Student: The target is the damage-inducible protein DinB from a Chloroflexota bacterium.

Target sequence: MNIDDIRYLFAYDRWATTKVLDQIEGIDETTWSATGVFDERGLGGILVHQLGATQRWRHGLAEDGLTPRPEREPLPSPAAICAVWAAEWPAIDAWLAGLDDDWLAREDEGVTFWQMLAHVVNHGTQHRAEAAALLTQAGRSPGDLDMIFFAEERAASGTAATGATAAGTAGGGD

Starting binder sequence: MKLRLKSKRLGPNISTYELEADDGTELEVEVVIHKGKIYLIITNLQYGEMIVKEISEEDALSVMNGKQEEIVEKYA

Predicted complex (target, then binder):
Amino acid sequence: MNIDDIRYLFAYDRWATTKVLDQIEGIDETTWSATGVFDERGLGGILVHQLGATQRWRHGLAEDGLTPRPEREPLPSPAAICAVWAAEWPAIDAWLAGLDDDWLAREDEGVTFWQMLAHVVNHGTQHRAEAAALLTQAGRSPGDLDMIFFAEERAASGTAATGATAAGTAGGGD
Amino acid sequence: MKLRLKSKRLGPNISTYELEADDGTELEVEVVIHKGKIYLIITNLQYGEMIVKEISEEDALSVMNGKQEEIVEKYA
Repeated sequence: MNIDDIRYLFAYDRWATTKVLDQIEGIDETTWSATGVFDERGLGGILVHQLGATQRWRHGLAEDGLTPRPEREPLPSPAAICAVWAAEWPAIDAWLAGLDDDWLAREDEGVTFWQMLAHVVNHGTQHRAEAAALLTQAGRSPGDLDMIFFAEERAASGTAATGATAAGTAGGGD
Repeated sequence: MKLRLKSKRLGPNISTYELEADDGTELEVEVVIHKGKIYLIITNLQYGEMIVKEISEEDALSVMNGKQEEIVEKYA
């Protein structure tokens, strides 16, 4: 895997997480904080864990000595985790911008750094699937979260931008 | 608690301030605009503990104008 592939995976992670977070806006506290229905953590605990694990992987691999623990009591509100995610995505983007393919090929105890970064996205997929099941039971389905739909949306956006965008390639970012 | 500003990064929707207390405690303060609301995020960088509060525009401007210590004391 190269760094552009990794940036693509994290763009997917943001896209899918955004779809889930859109469905927790205004959610009632009972549904948010309930535990033991599907997973011992419940909807709120699952999404806070996804956030905390993502943060700890970034800080751990950046070797900056930080270990964020948003899972510690009390359970953050839906609005709170949305705000923390909104800060996290630019931080991830800035950090990834400083990485290259040589760094990705490095290992720690036989695991490459690209495998660790791919794990962050895959770990997010597991927890988003759990959250989506609970949200769907609550009548708040986030819809399809499969990466192929993200890929089709990106391709359609590039096609809809026509020859001017394709020829001029205004797109830098993702 | 006296807090010293170590660094800041200003963006259109997120401003980040790194502070150090006189006892060596390091804090990260973020002002985040999200869906028309303003949030204050205070992270203890040593232990990773976070406080997240919705704040007023006045308090957000106070943080941006150098009153980080006062705002941290108000919400932490």

Tutor: All the structures and binding effects we discuss are computed, not measured.

Student: Should I expect V32M/L45V in the binder to boost binding?

Tutor: No, expect a decline. Position 32 is on strand 3 and position 45 is in a loop. Neither this mutant nor the starting binder can be placed reliably on the target, so contacts cannot explain the result. The start remains the parent sequence, meaning the best design so far, on which each mutant is built.

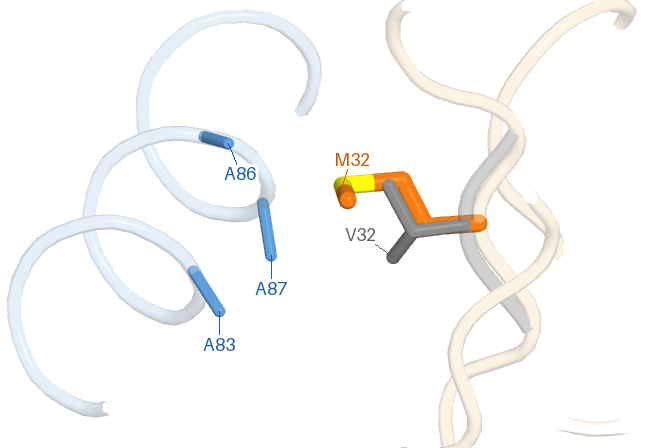
Binder V32M near target A83, A86 and A87, with the old binder laid onto the new pose, the old side chain gray, the new one orange and target residues blue. Each close-up shows one of several predicted models, with close polar atoms joined by dashes; a bond that most other predictions lack is treated as absent in the text.

Student: Should Y39Q/I41F/G48K be considered a downgrade from the parent sequence?

Tutor: Yes, a predicted downgrade. Strand 4 loses an aromatic ring at 39 and gains one at 41, while strand 5 trades a glycine for a long, positive lysine. The binding pose is still uncertain, leaving the cause open.

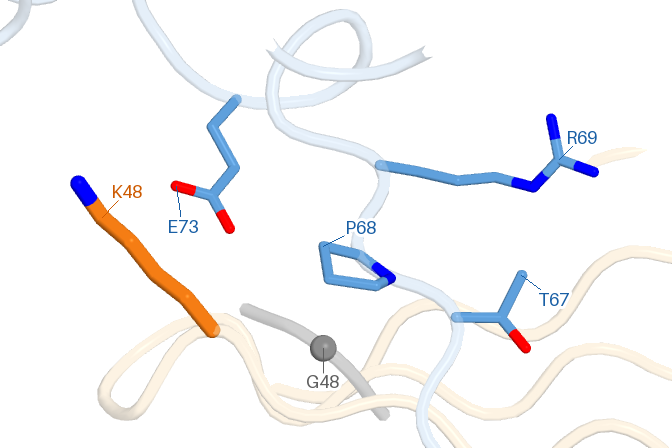
Binder G48K beside target T67, P68, R69 and E73.

Student: Imagine a mutant that differs from the parent sequence only by I14P/Y47R. How would its affinity compare?

Tutor: Its predicted affinity is lower. Proline lacks a backbone amide hydrogen and could disturb strand 2, while arginine adds charge to a loop. That is only general chemistry, as there is no trustworthy interface to inspect.

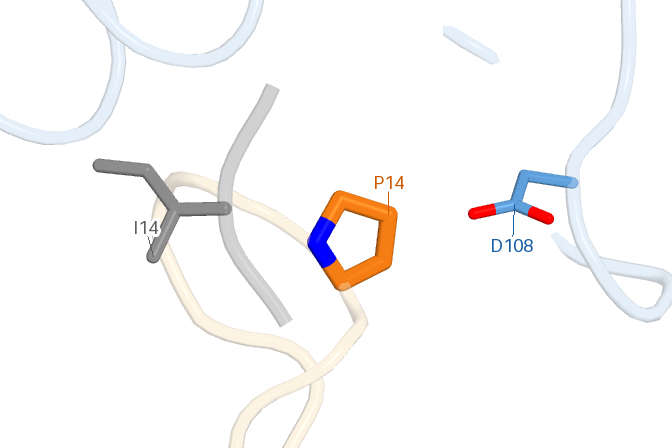
Binder I14P with target D108, the old binder laid onto the new pose.

Student: True or false: compared with the parent sequence, I14L/Y47Q/G48H changes binding very little.

Tutor: False; modelled binding deteriorates. The replacements reshape a hydrophobic side chain on strand 2, remove a loop aromatic and add bulk on strand 5. Without a dependable pose, I cannot tie the loss to any contact.

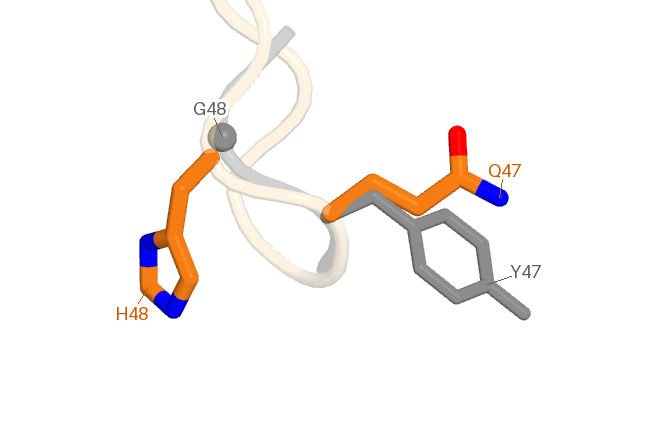
Binder G48H and Y47Q, with no target residue close enough to draw.

Student: Tell me whether V32I/Y39M/L45Y gains or loses affinity.

Tutor: It is predicted to lose affinity. Positions 32 and 45 grow, and a flexible methionine replaces the ring at 39. The binder's placement again stays unresolved, and so does the reason.

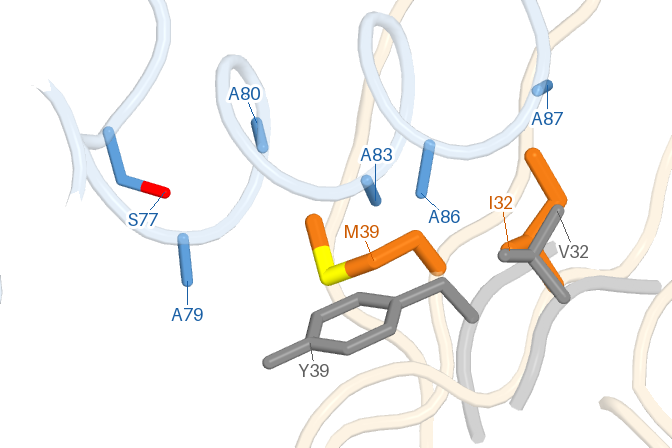
Binder Y39M and V32I near target S77, A79, A80, A83, A86 and A87.

Student: Does E30M/V32I still hold onto the target as well as before?

Tutor: Yes, about as well in the predictions. Both replacements make strand 3 more hydrophobic, but even with the charge at 30 removed, no clear pose emerges. The starting binder stays the parent sequence.

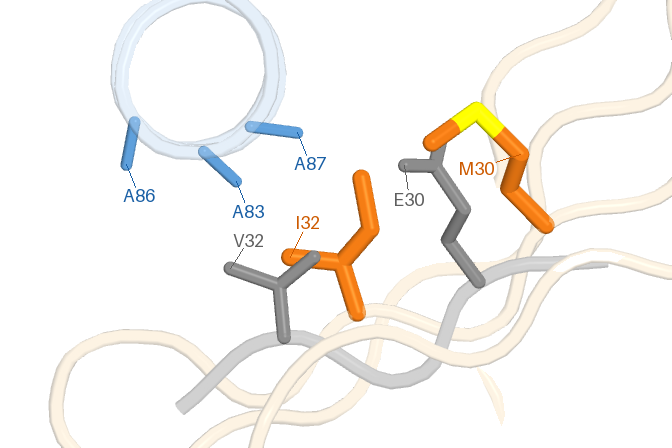
Binder V32I and E30M near target A83, A86 and A87.

Student: Should I expect E30I/L45V to boost binding?

Tutor: Yes, a large boost is predicted, and this becomes the parent sequence. There is now a credible pose, in which the binder's loop residue V45 rests against target L66, and I30 on strand 3 grazes target A87. Both partners are nonpolar, and an alanine plausibly suits isoleucine better than glutamate, which is costly to shield from water. Still, L45V fares worse alongside V32M, and E30M/V32I removes the same charge without benefit, so neither replacement earns the credit alone.

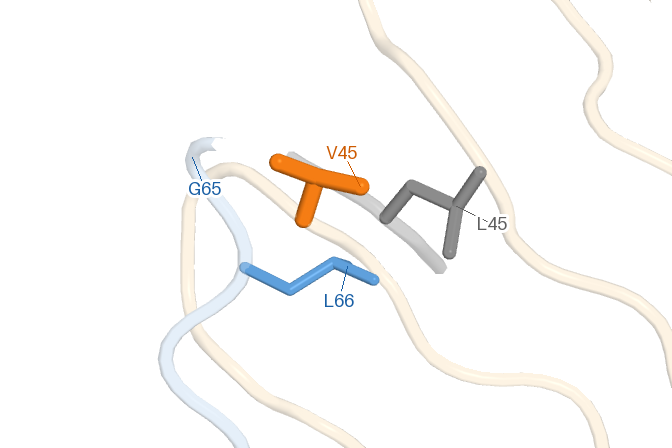
Binder L45V beside target G65 and L66.

Student: Would Y39W/T43I count as a downgrade from this parent sequence?

Tutor: No, it is a large predicted upgrade, and both strand 4 replacements carry forward. Binder Y39 lies against target A83, whereas W39 covers A79, A80 and A83. Binder I43 keeps threonine's contact with target P68 and adds L66. Small alanines probably leave a flat patch of helix that suits a broad indole ring, though the two replacements' effects are not separated here.

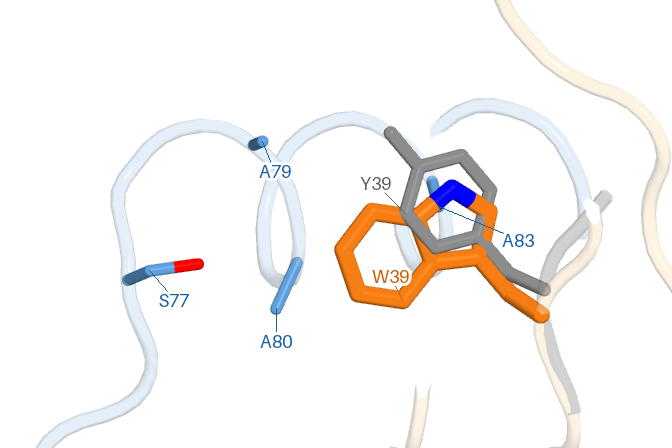
Binder Y39W with target S77, A79, A80 and A83.

Student: Suppose the only difference is H34L/W39D. How would affinity compare?

Tutor: It is computed to be far lower. In the parent sequence, H34 on strand 3 meets target C82, A83 and A86, next to the alanines under binder W39. The mutant has no reliable pose. A short, charged aspartate seems a poor cover for that nonpolar patch, although losing the histidine may matter too.

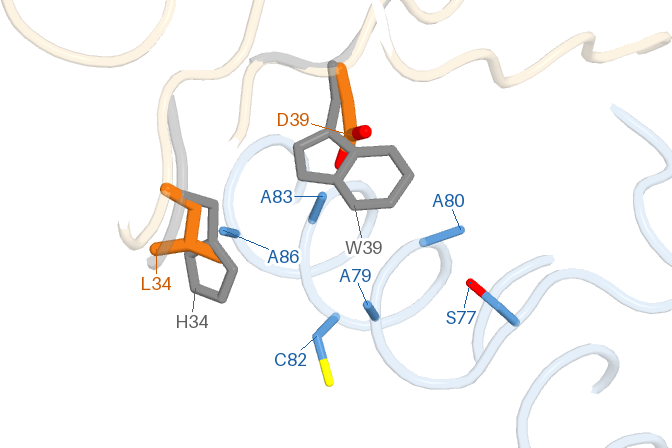
Binder H34L and W39D laid onto the earlier pose, with target S77, A79, A80, C82, A83 and A86.

Student: True or false: K35L/E49H/V52E makes little difference to binding.

Tutor: False; predicted binding deteriorates sharply, and the pose becomes uncertain. The parent's loop residue K35 forms a salt bridge with target E25, which leucine cannot do. On strand 5, binder E49 only brushes target E73, but V52 nestles against target P76, A80 and V84. Losing the ion pair and pushing a charge into a nonpolar contact are both plausible causes.

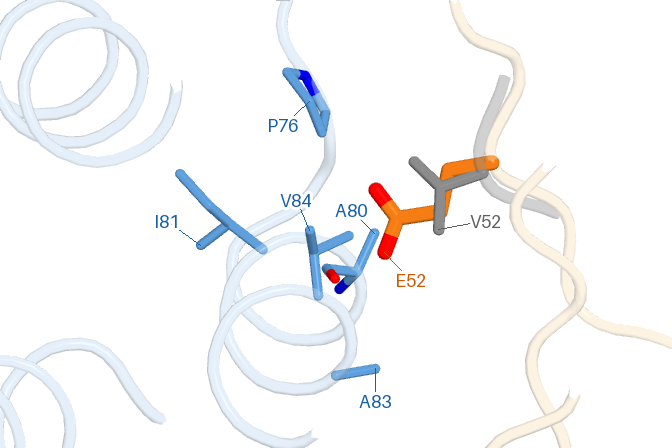
Binder V52E laid onto the earlier pose, with target P76, A80, I81, A83 and V84.

Student: Does I14W/E49A/M50Y gain or lose affinity?

Tutor: It loses predicted affinity. On strand 2, binder W14 keeps isoleucine's contacts with target A87 and P90, adds A91 and hydrogen-bonds to the A87 backbone. On strand 5, binder Y50 keeps methionine's contacts with target P70 and V84, reaches P68, and gains hydrogen bonds with Q55 and E73. Binder position 49 still only skims target E73, while I43 loses target L66. These mostly richer contacts do not explain the decline, a reminder that touching more residues need not mean a better fit.

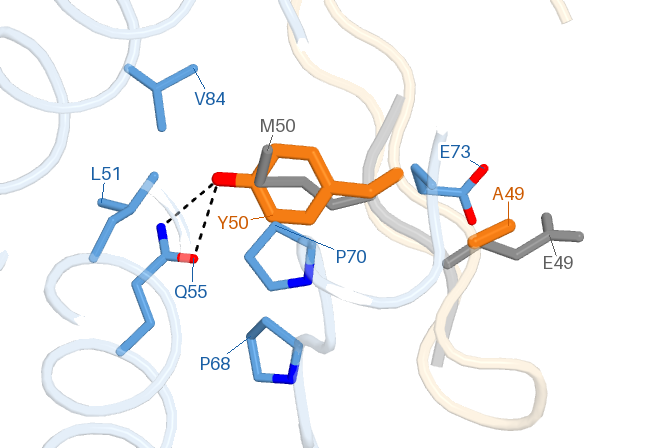
Binder M50Y and E49A with target L51, Q55, P68, P70, E73 and V84.

Student: Does E28L/G48W hold onto the target as well as the parent sequence?

Tutor: No, it is expected to hold on far less well. Binder E28, on strand 3, touches target L66 and sits near the like charge of D64. Leucine keeps the contact and removes the charge, which looks harmless. Binder G48 lightly touches target R69 and E73, while W48 finds no steady partner. Tryptophan may be too bulky there, but the contacts hardly account for so large a drop.

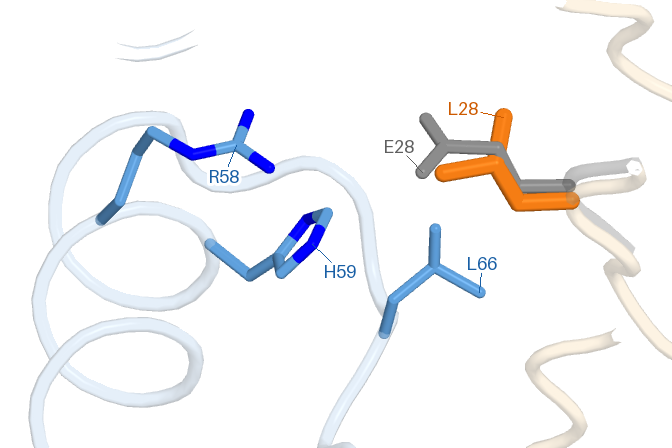
Binder E28L near target R58, H59 and L66.

Student: Should I expect a boost from H34I/M50N?

Tutor: No, expect a steep decline, with no dependable pose. Isoleucine replaces the binder ring lying against target C82, A83 and A86, and a short, polar asparagine replaces the methionine reaching target P70 and V84. Poorer packing at either site could be responsible.

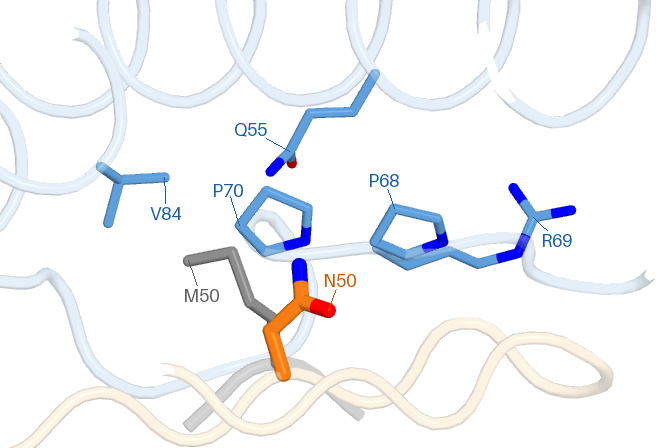
Binder M50N laid onto the earlier pose, with target Q55, P68, R69, P70 and V84.

Student: I would like to know whether K37E/I43T/G48S is a downgrade.

Tutor: No, it is a predicted upgrade and becomes the parent sequence. Where glycine only grazes target R69, binder S48 packs against it and makes a backbone-to-backbone hydrogen bond. On strand 4, binder E37 just reaches target A79, where lysine has no steady contact, and the restored T43 keeps isoleucine's partners, target L66 and P68. Binder E26 also gains target G65, and binder M50 gains target P68. Serine may help seat the strand against this target loop, though its effect is not isolated.

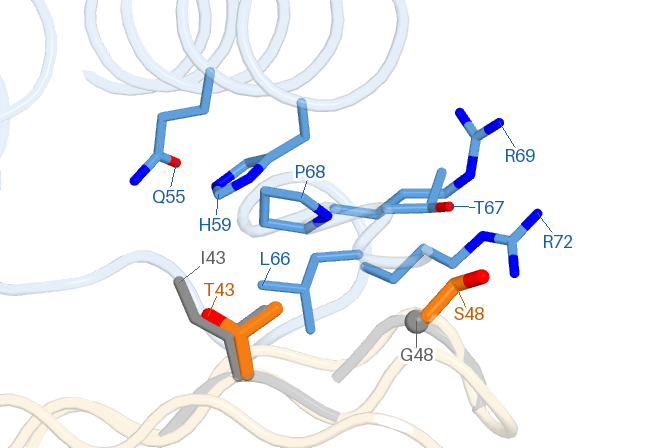
Binder I43T and G48S with target Q55, H59, L66, T67, P68, R69 and R72.

Student: Imagine this parent sequence with E18D/K35E/W39A. How would its affinity compare?

Tutor: Modelled affinity is far lower, and the binder can no longer be placed with confidence. Binder E18, on strand 2, has only a glancing contact with target L66, so the other replacements seem likelier causes. K35E turns the salt-bridge partner of target E25 into a like charge, and W39A removes the ring covering target A79, A80 and A83.

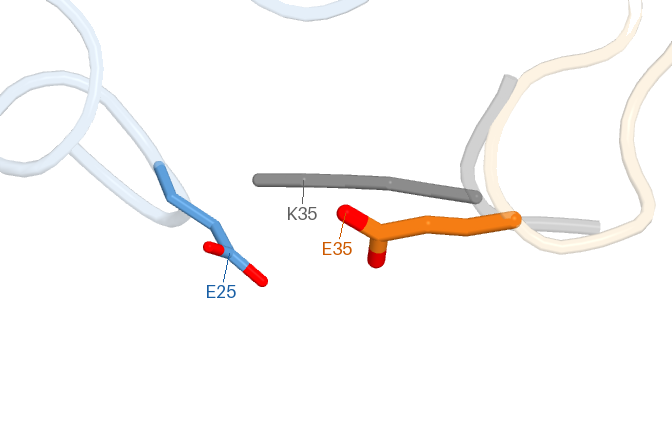
Binder K35E laid onto the earlier pose, with target E25.

Student: True or false: W39V/V45N leaves binding nearly unchanged.

Tutor: False; computed binding deteriorates greatly. Binder V39 keeps target A80 and A83 but loses A79, and N45 only skims target G65 and L66, where valine packs. Elsewhere, binder E37, M50 and E54 gain contacts with target A79, Q55 and S77, respectively, while binder I14, E26 and M50 lose target P90, G65 and V84. The gains apparently cannot offset the weaker nonpolar packing.

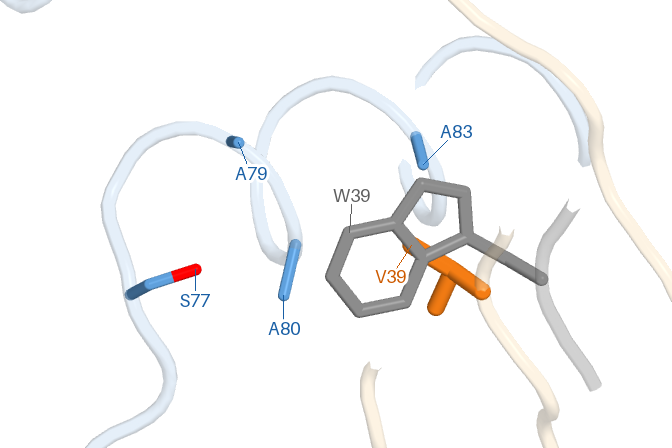
Binder W39V with target S77, A79, A80 and A83.

Student: Tell me whether I14F/I41Y/M50V gains or loses affinity.

Tutor: It loses a great deal of predicted affinity, and its pose is unresolved. In the parent sequence, I14 meets target P90, I41 on strand 4 meets target V84, and M50 spans target P68, P70 and V84. The new rings may crowd their sites, and valine may be too short to stand in for methionine.

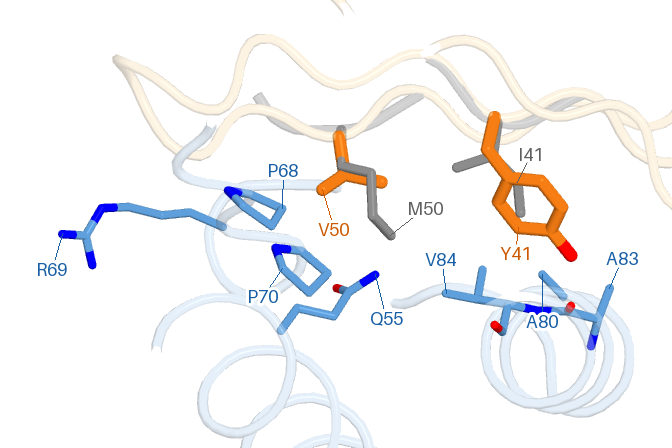
Binder M50V and I41Y laid onto the earlier pose, with target Q55, P68, R69, P70, A80, A83 and V84.

Student: Which design is best overall?

Tutor: The one carrying E30I/K37E/Y39W/L45V/G48S relative to the start. It has a confidently modelled interface and is predicted to bind far better than the starting binder.

Its sequence is: MKLRLKSKRLGPNISTYELEADDGTELEVIVVIHKGEIWLIITNVQYSEMIVKEISEEDALSVMNGKQEEIVEKYA

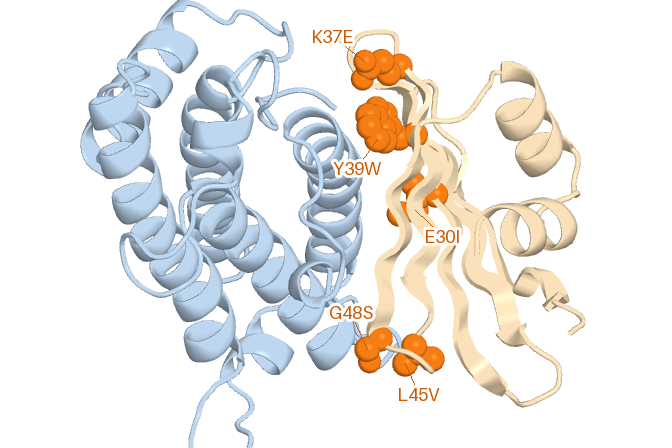
The final complex, with the target pale blue, the binder pale orange and side chains that differ from the start as orange spheres.

Student: What does this target want from a binder?

Tutor: The predictions favor a largely nonpolar sheet against the target's alanine-rich helix. That means a broad W39 over target A79, A80 and A83, with H34 beside it, and aliphatic I14, I30, V32, I41 and V52 along the target stretch from A80 to P90. At the target's loop, they favor compact T43 and V45 against L66, a small S48 pairing backbones with R69, and a flexible M50 bridging P68, P70 and V84. A positive K35 complements target E25.

They disfavor mutants that shrink binder position 39, remove the positive charge at 35, replace H34 with an aliphatic residue, put polar side chains at 45, 50 or 52, or add large rings at 14, 41, 48 or 50. Because every mutant combines replacements, each of these single-position preferences remains an inference.